The target is a DUF3467 domain-containing protein from Chloroflexota.

Target sequence: MSKSSQKPPVGGHVQIQLPGTLEPIYANFALITNSPSEIVIDLAQILPRTSQALIKARVIMTPTNAKALYQALEGHLKKYEEKYGEIRLPQNPTLADELFRSLSSSQDPGEE

Starting minibinder sequence: SDNETTFTIKVDKDGKVLGYSDTVKSATAKVYSDKIDGEEWYLVIIDFTDKNGQEYTAVYFTNDPDLTAKIIKQ

The predicted pose of the binder on its target:
């Protein structure tokens, strides 16, 4: 009676719904940990002047799903940068990184 | 309900861990800095282990030169 053959093929299809009342969080801090079976990502807004991170959300994923999200996010950010320009992160070398580069130049005398 | 754990990890701008609370067993940090729109910003990444051996990575981006992370986990 409820026979419906009009739907798209099922394999690999997912329906995504965005609730109209979804409450967003602002997150500028992440704490990542795991068990053998789960990756846990705790998200927080770090508070000015206290550097205090009060966790606002916890996301639990399988390791496979977390790795897939990591790769998808990387790809999405590359597209973002193509459209809007480079995402600027601090890139100045630390003192230790500068010493490492200096040592590497003197310790790798072209051994090819 | 009061299963709060606080991790406090003090880090300087060169990524040196200066100290941490009794809830932390060990910690290492990487700090990157740059001026963005005329203001100094820091990307801080801390790998630490709590006293029970659980491993964590914290990451945050801040313009506060006090890079101490106070993490309140419930």
């Amino acid at each position: 009676m409820s026979k419906s053959s009009q739907k798209p093929p099922v394999g690999g299809h997912v329906q995504i719904q965005l609730p109209g009342t979804l409450e967003p969080i602002y997150a500028n801090f992440a704490l990542i940990t795991n068990s053998p079976s789960e990756i846990v990502i705790d998200l927080a807004q770090i508070l000015p002047r206290t550097s205090q991170a009060l966790i606002k959300a916890r996301v639990i994923m399988t390791p496979t799903n977390a790795k897939a999200l990591y790769q998808a996010l990387e790809g999405h950010l590359k597209k973002y940068e193509e459209k809007y320009g480079e995402i600027r992160l601090p890139q100045n070398p630390t003192l230790a990184d500068e010493l490492f580069r200096s040592l590497s130049s003197s310790q790798d005398p072209g051994e090819e | 309900s009061d299963n709060e754990t606080t991790f406090t990890i003090k880090v300087d701008k060169d990524g040196k861990v200066l100290g941490y609370s009794d809830t932390v067993k060990s910690a290492t940090a990487k700090v990157y800095s740059d001026k963005i729109d005329g203001e100094e910003w820091y990307l801080v990444i801390i790998d630490f282990t709590d006293k029970n051996g659980q491993e964590y990575t914290a990451v945050y981006f801040t313009n506060d030169p006090d890079l101490t992370a106070k993490i309140i986990k419930q």

Every structure and outcome here comes from computer prediction, and none has been confirmed by experiment.

## Mutant 1: position 74

The binder's last residue, Q74, only grazes the target's L54 and R58. What happens with Q to A at position 74?

Prediction: The mutant underperforms in silico, and the starting design remains the parent. The complex can no longer be modelled with confidence, so there are no reliable new contacts to explain the drop.

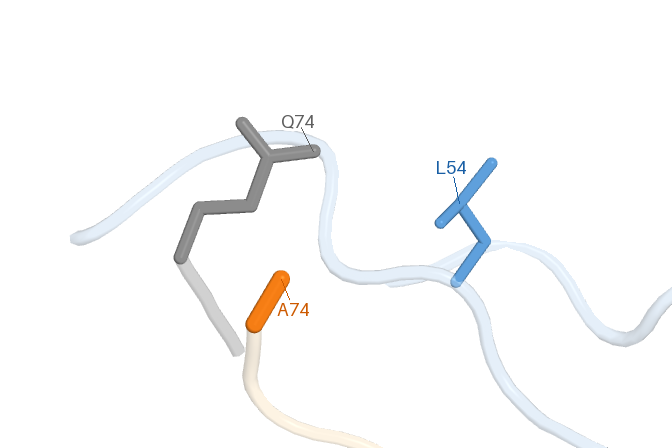
Q to A at position 74 near the target's L54, with the old side chain in gray, the new one in orange and target residues in blue. Throughout, dashed lines are the polar contacts of just the one model drawn; the text follows the consensus of the predictions, so the two can differ.

## Mutant 2: position 33

The binder's S33 forms a backbone-to-backbone hydrogen bond with the target's N92. How does S to K at position 33 fare?

Prediction: Predicted binding is about the same, and the parent stays. K33 keeps that bond and adds another from its backbone to N92, while the binder's D14 and V31 reach the target's T94. A contact made through the backbone may care little which side chain is attached.

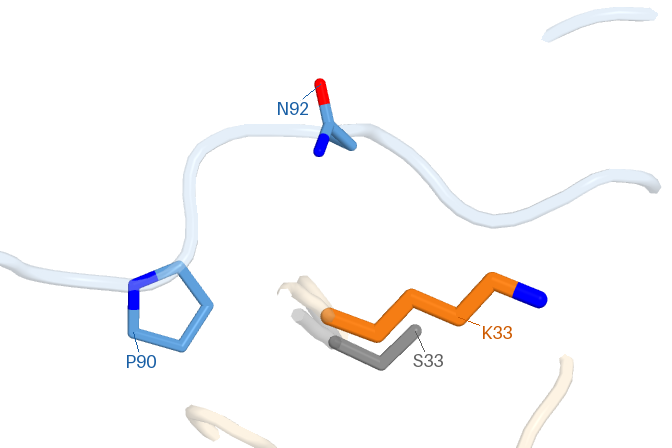
S to K at position 33, with the target's P90 and N92.

## Mutant 3: positions 61 and 68

The binder's F61 rests against the target's P90, and its T68 brushes the target's S51. What comes of F to I at position 61 together with T to S at position 68?

Prediction: This mutant is expected to be a stronger binder and becomes the parent. I61 makes only faint contact with the target's N28 and L89. The backbones of the binder's S68 and D14 hydrogen-bond to the target's S51 and T94, respectively. Smaller side chains may let the two proteins settle together, but neither substitution can be credited alone.

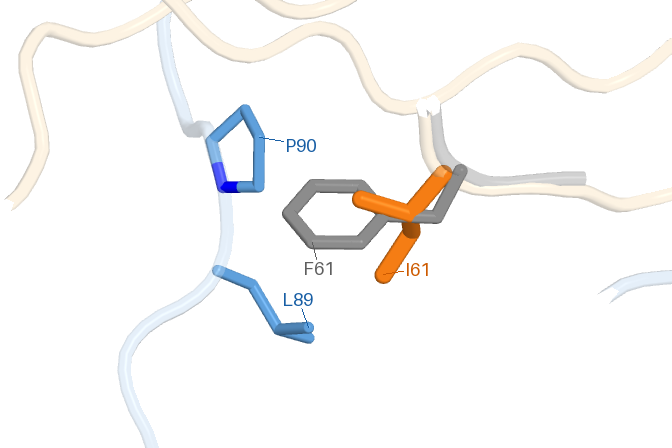
F to I at position 61, with the target's L89 and P90.

## Mutant 4: position 69

A69 begins the binder's last strand and lightly touches the target's S51. What does A to V at position 69 do?

Prediction: It outperforms the parent in silico and is carried forward. V69 comes within light reach of the target's F29, I46, S51 and A53, although the binder loses backbone hydrogen bonds from D14, D66 and S68. Valine suits strands, and its extra carbons probably help fill this mostly nonpolar patch.

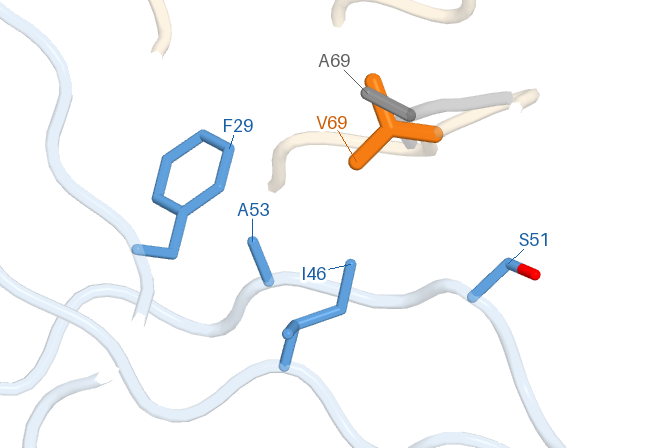
A to V at position 69, with the target's F29, I46, S51 and A53.

## Mutant 5: positions 42 and 59

The binder's Y42 skims the target's P90, while its V59 pairs backbones with the target's A30 and leans on that residue. What follows from Y to N at position 42 plus V to I at position 59?

Prediction: Predicted binding hardly moves, so the parent is kept. N42 still skims P90, and I59 retains the backbone bond without the packing. The bond between binder S33 and target N92 also goes. The preserved strand pairing at position 59 may matter more than the side chain.

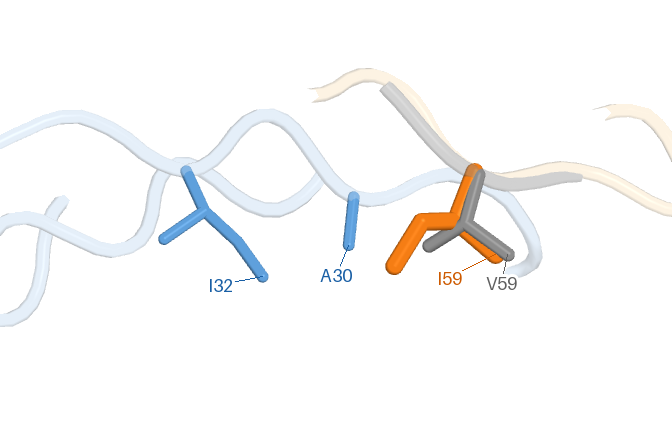
V to I at position 59, with the target's A30 and I32.

## Mutant 6: position 42

The parent's Y42, on its fourth strand, has just that marginal contact with the target's P90. How does Y to F at position 42 compare?

Prediction: The two are level in silico, and tyrosine stays. F42 touches P90 just as lightly. With asparagine also tolerated in the previous mutant, this position seems to contribute little to the interface.

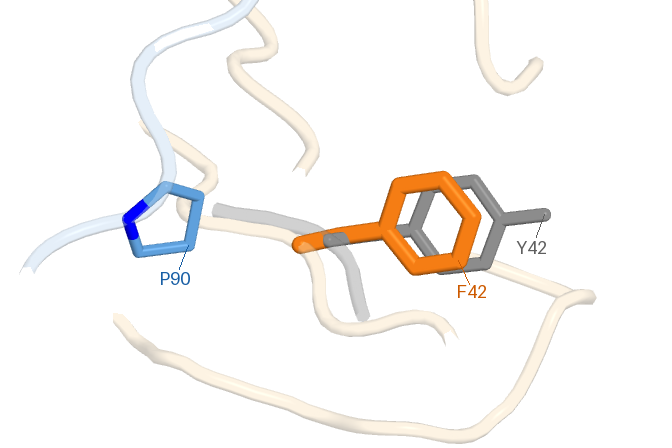
Y to F at position 42, with the target's P90.

## Mutant 7: position 68

In the parent, the loop residue S68 only brushes the target's S51. What is the effect of S to K at position 68?

Prediction: The mutant is expected to bind about as well as the parent and is not adopted. K68 hydrogen-bonds to S51 through its backbone, and the binder's I72 replaces its K70 against the target's Q52. The lysine side chain finds no partner, which may be why its charge makes little difference.

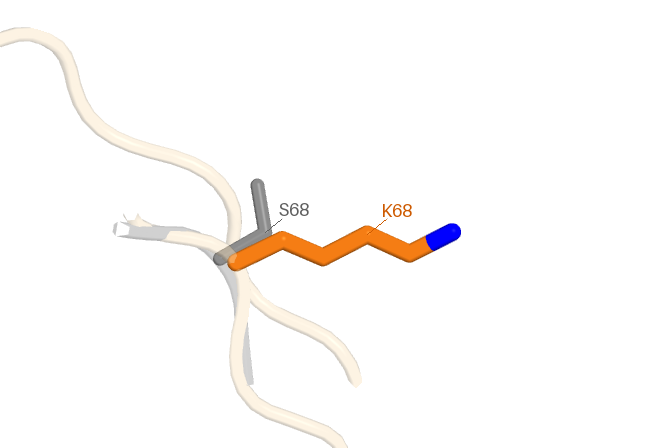
S to K at position 68, with no target residue near enough to be drawn.

## Mutant 8: positions 34 and 73

The binder's D34 forms a salt bridge with the target's R88 and lies against P90. Its K73 sits near the target's R58, another positive charge. What about D to R at position 34 with K to Q at position 73?

Prediction: There is no clear change in predicted binding, and the parent stands. R34 bridges to the target's E86, lies along R88 and P90, and hydrogen-bonds to the backbone of L89. The binder's D37 takes over the bridge to R88, and its Q73 hydrogen-bonds to the target's D42, but the bond between binder S33 and target N92 is lost. These largely polar gains and losses may simply balance.

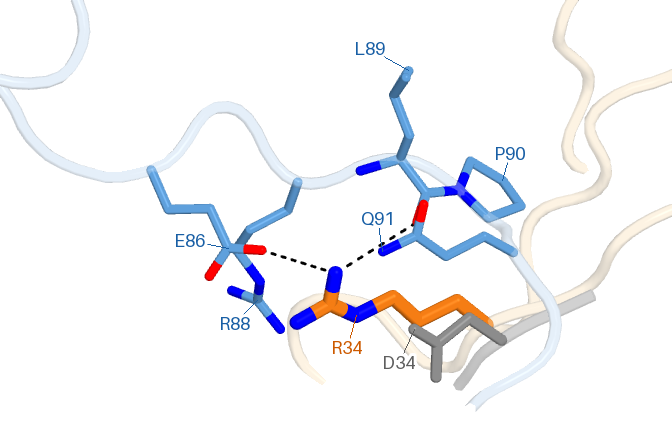
D to R at position 34, with the target's E86, R88, L89, P90 and Q91.

## Mutant 9: position 43

L43, on the binder's fourth strand, presses against the target's P90. What happens with L to I at position 43?

Prediction: Predicted binding is much weaker, and leucine is retained. I43 contacts the target's L89 and P90, but the binder's S33, D34 and I72 lose their bonds to the target's N92, R88 and A53, respectively. Isoleucine branches closer to the backbone than leucine, and that shape may shift how the target's loop sits.

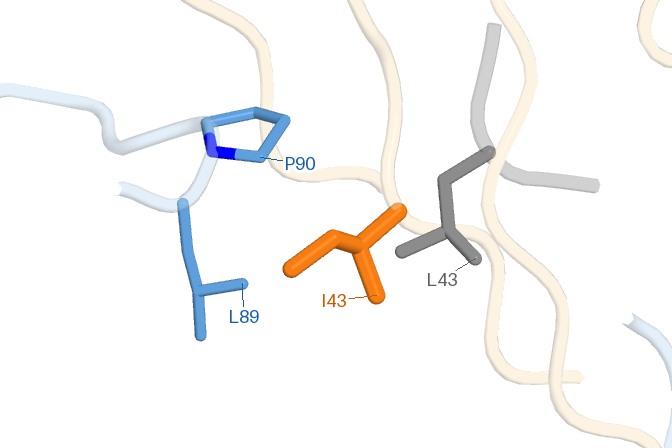
L to I at position 43, with the target's L89 and P90.

## Mutant 10: positions 60 and 69

The binder's Y60 lies against the target's F29 and I46, and its V69 lightly touches both, along with S51 and A53. How does Y to F at position 60 fare with V to A at position 69?

Prediction: The pair underperforms in silico and is dropped. F60 keeps the tyrosine's packing partners, while A69 only grazes S51. Undoing the gain of mutant 4 could account for the result, leaving the worth of the tyrosine's hydroxyl unknown.

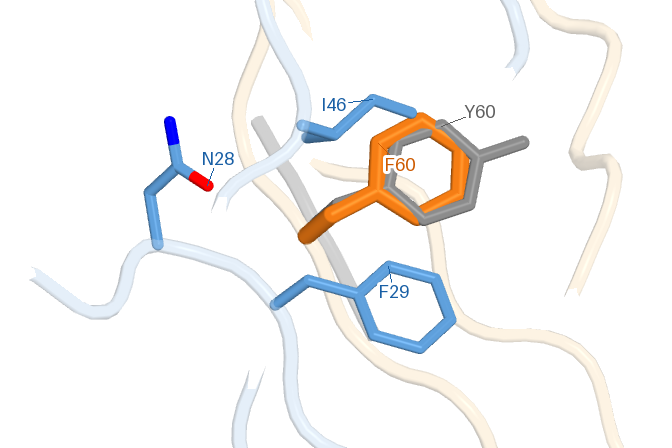
Y to F at position 60, with the target's N28, F29 and I46.

## Mutant 11: position 73

The parent still has K73 close to the like charge of the target's R58. What does K to F at position 73 do?

Prediction: Predicted binding is stronger, and this mutant is the new parent. F73 settles against the target's L31 and I55, and the binder's I71 now reaches I55 too. The substitution removes a likely repulsion and covers nonpolar surface. The covering probably matters more, since glutamine also removed the charge in mutant 8 without a gain, albeit alongside another substitution.

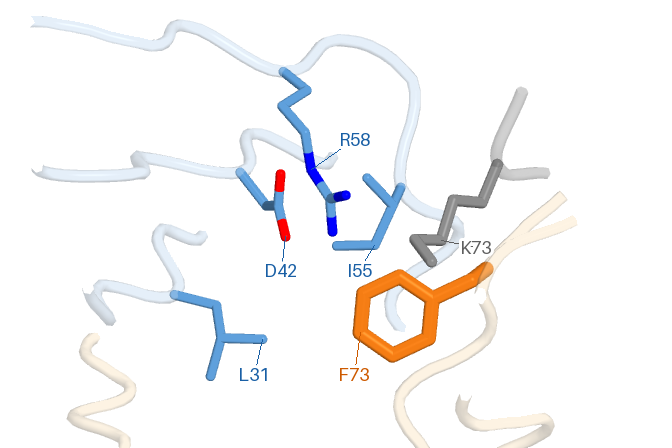
K to F at position 73, with the target's L31, D42, I55 and R58.

## Mutant 12: positions 20 and 73

The binder's Y20 has no lasting contact with the target, while its F73 covers the target's L31 and I55. What comes of Y to F at position 20 plus F to D at position 73?

Prediction: This one is expected to be a weaker binder, so the parent is unchanged. F20 stays out of the interface. D73 forms a salt bridge with the target's R58 but sits near its negatively charged D42 and gives up the nonpolar packing. That trade is the likelier cause, though the substitutions are not separated.

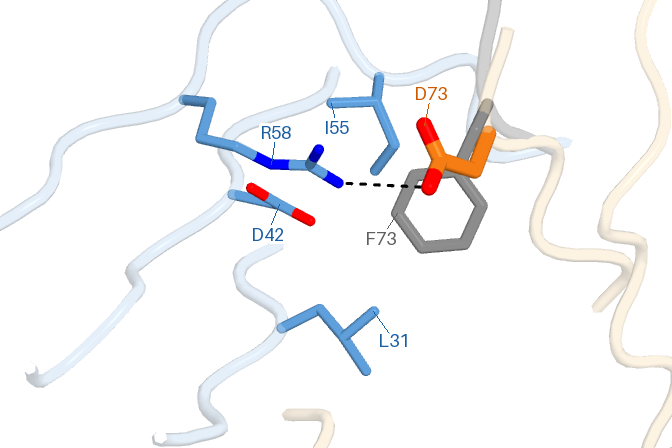
F to D at position 73, with the target's L31, D42, I55 and R58.

## Mutant 13: positions 2 and 58

The binder's D2 makes no steady contact, and its A58, on the fifth strand, sits against the target's F29. What follows from D to S at position 2 and A to V at position 58?

Prediction: The mutant falls far short of the parent in silico and is set aside. S2 is likewise out of contact, and V58 still meets F29. However, the binder's I71 loses the target's I55, and its I72 loses L54 and the backbone bond to A53. Valine may pry the neighboring strand away, although a role for position 2 cannot be excluded.

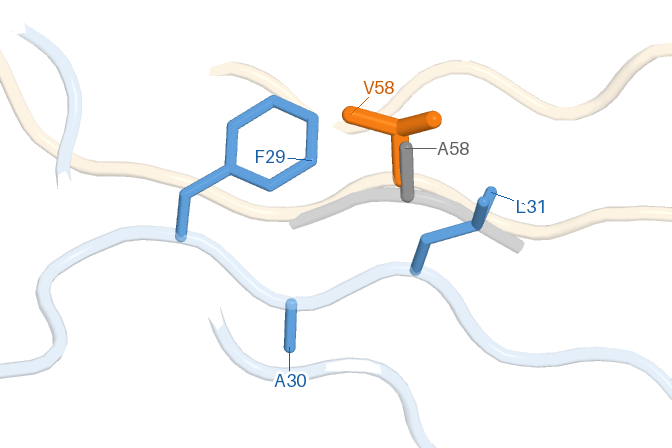
A to V at position 58, with the target's F29, A30 and L31.

## Mutant 14: position 73

The ring of the parent's F73 rests on the target's L31 and I55. How does F to H at position 73 compare?

Prediction: Weaker binding is predicted, and phenylalanine stays. H73 keeps L31 and hydrogen-bonds to the target's D42 and R58, but no longer covers I55. The binder's I71 and I72 lose their contacts with I55 as well. As with aspartate, new polar bonds seem not to repay the lost hydrophobic contact.

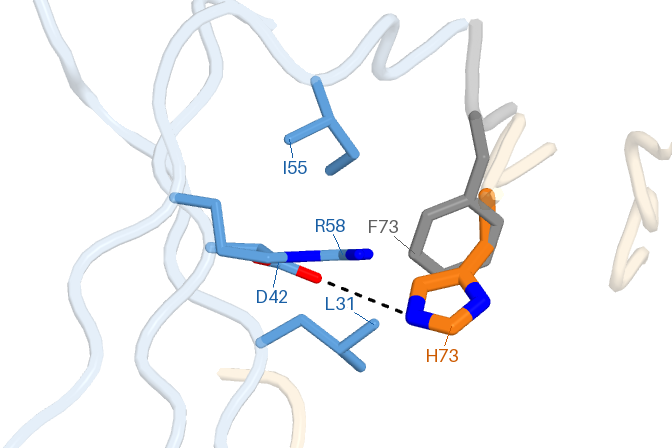
F to H at position 73, with the target's L31, D42, I55 and R58.

## Mutant 15: positions 12 and 58

D12 lies in a binder loop with no regular target contact, and the binder's A58 meets the target's F29. What about D to P at position 12 with A to L at position 58?

Prediction: The result is expected to be a far weaker binder and is not kept. P12 gains no contact. L58 reaches the target's F29 and L31, but the binder's V59, I71 and I72 lose packing with the target's A30, I55 and Q52, respectively. Crowding at position 58 is plausible, though proline could also strain its loop.

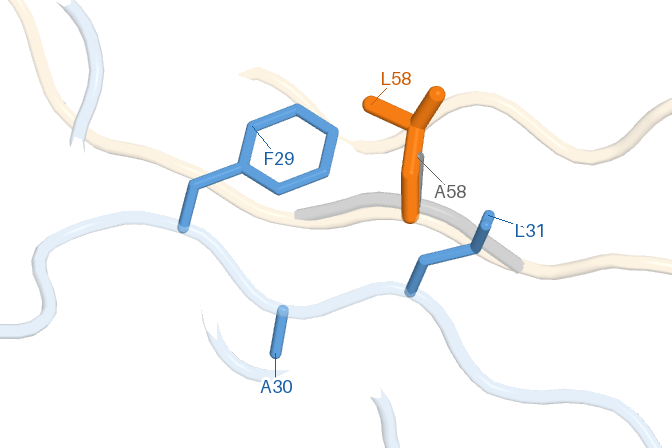
A to L at position 58, with the target's F29, A30 and L31.

## Mutant 16: position 35

K35, on the binder's third strand, lies at the fringe of the target's R88. What is the effect of K to E at position 35?

Prediction: Predicted binding is essentially unchanged, and the parent remains. E35 is equally peripheral and forms no salt bridge with R88. The side chains probably meet too loosely for the reversed charge to count.

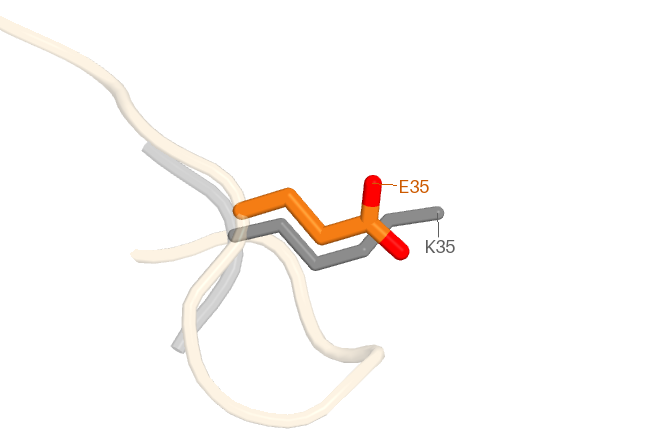
K to E at position 35, with no target residue near enough to be drawn.

## Mutant 17: positions 35 and 36

Next to that same K35, the binder's I36 nestles against the target's P90. What happens with K to R at position 35 and I to V at position 36?

Prediction: The mutant underperforms by a wide margin in silico and is discarded. R35 still only grazes the target's R88, while the shorter V36 loses steady contact with the target. Since position 35 tolerated a charge reversal, lost packing against P90 is the likelier cause, but valine is not tested alone.

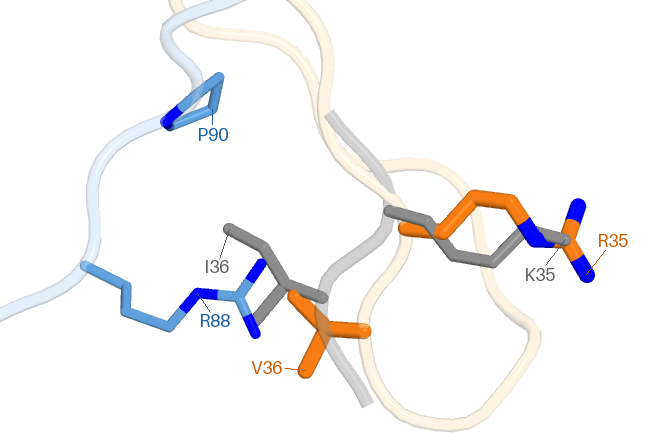
I to V at position 36 and K to R at position 35, with the target's R88 and P90.

## Mutant 18: position 48

F48, on the binder's fourth strand, lies against the target's L31. What does F to N at position 48 do?

Prediction: Predicted binding is far weaker, so F48 stays. N48 makes no lasting target contact, and the binder's I71 and I72 lose their hold on the target's I55. A small polar side chain probably leaves a gap in the hydrophobic cluster around L31.

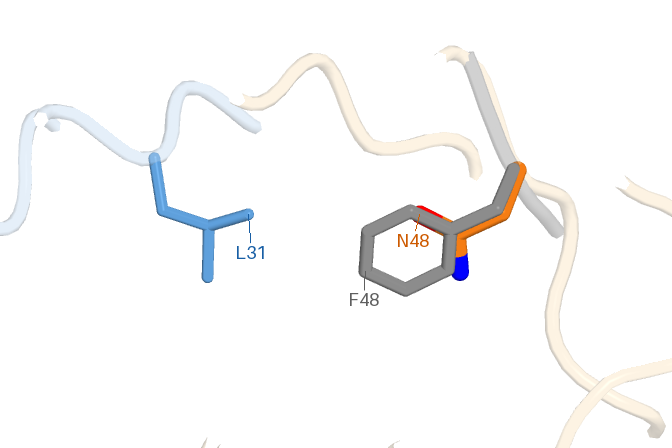
F to N at position 48, with the target's L31.

## Mutant 19: position 58

The parent's A58 sets its methyl group against the target's F29. How does A to L at position 58 fare on its own?

Prediction: It is expected to be a much weaker binder, and the parent is retained. L58 touches the target's F29 and L31, and the binder's V59, I71 and I72 lose the same packing as in mutant 15. Leucine thus produces a large drop without the proline. Together with the valine result, this suggests there is room for only a small side chain.

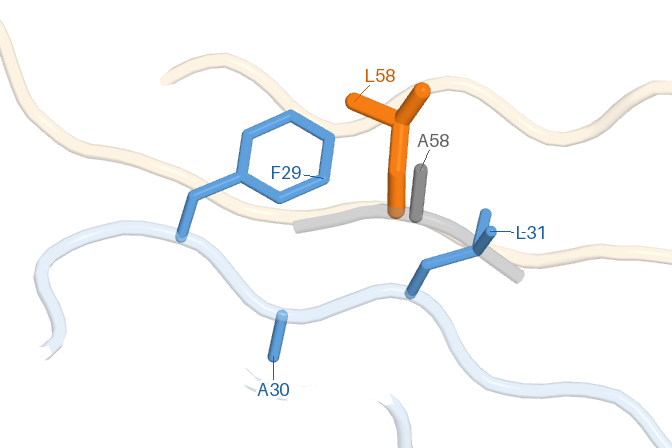
A to L at position 58, with the target's F29, A30 and L31.

## What this target wants

The best design is mutant 11, which combines F to I at position 61, T to S at position 68, A to V at position 69 and K to F at position 73. Its interface is modelled with confidence, and its predicted binding is far stronger than the starting design's.

Final sequence: SDNETTFTIKVDKDGKVLGYSDTVKSATAKVYSDKIDGEEWYLVIIDFTDKNGQEYTAVYITNDPDLSVKIIFQ

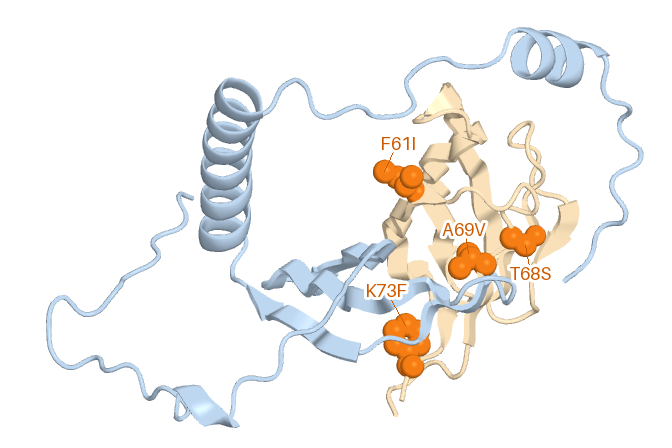
The final complex, with the target in pale blue, the binder in pale orange and the side chains that differ from the start as orange spheres.

The predictions favor a binder that pairs strands with the target. Binder T57 and V59 bond to the backbone of target I32 and A30, while binder K70 and I72 bond to that of target S51, A53 and I55.

Around this frame, they favor nonpolar side chains over the target's F29, L31, I46 and I55: aromatic rings at binder positions 48, 56, 60 and 73, valine at 69, isoleucine at 71 and a small alanine at 58. At the target's P90, they favor keeping the binder's L43 and probably I36, with Y32 and D34 alongside. Binder positions 33, 35, 42 and 68 appear more forgiving.

The predictions argue against added bulk at binder position 58, polar replacements for the rings at 48 and 73, isoleucine at 43 and trimming Q74 to alanine. Extra hydrogen bonds and salt bridges are no guarantee of stronger predicted binding, and a close hydrophobic fit appears to count for more.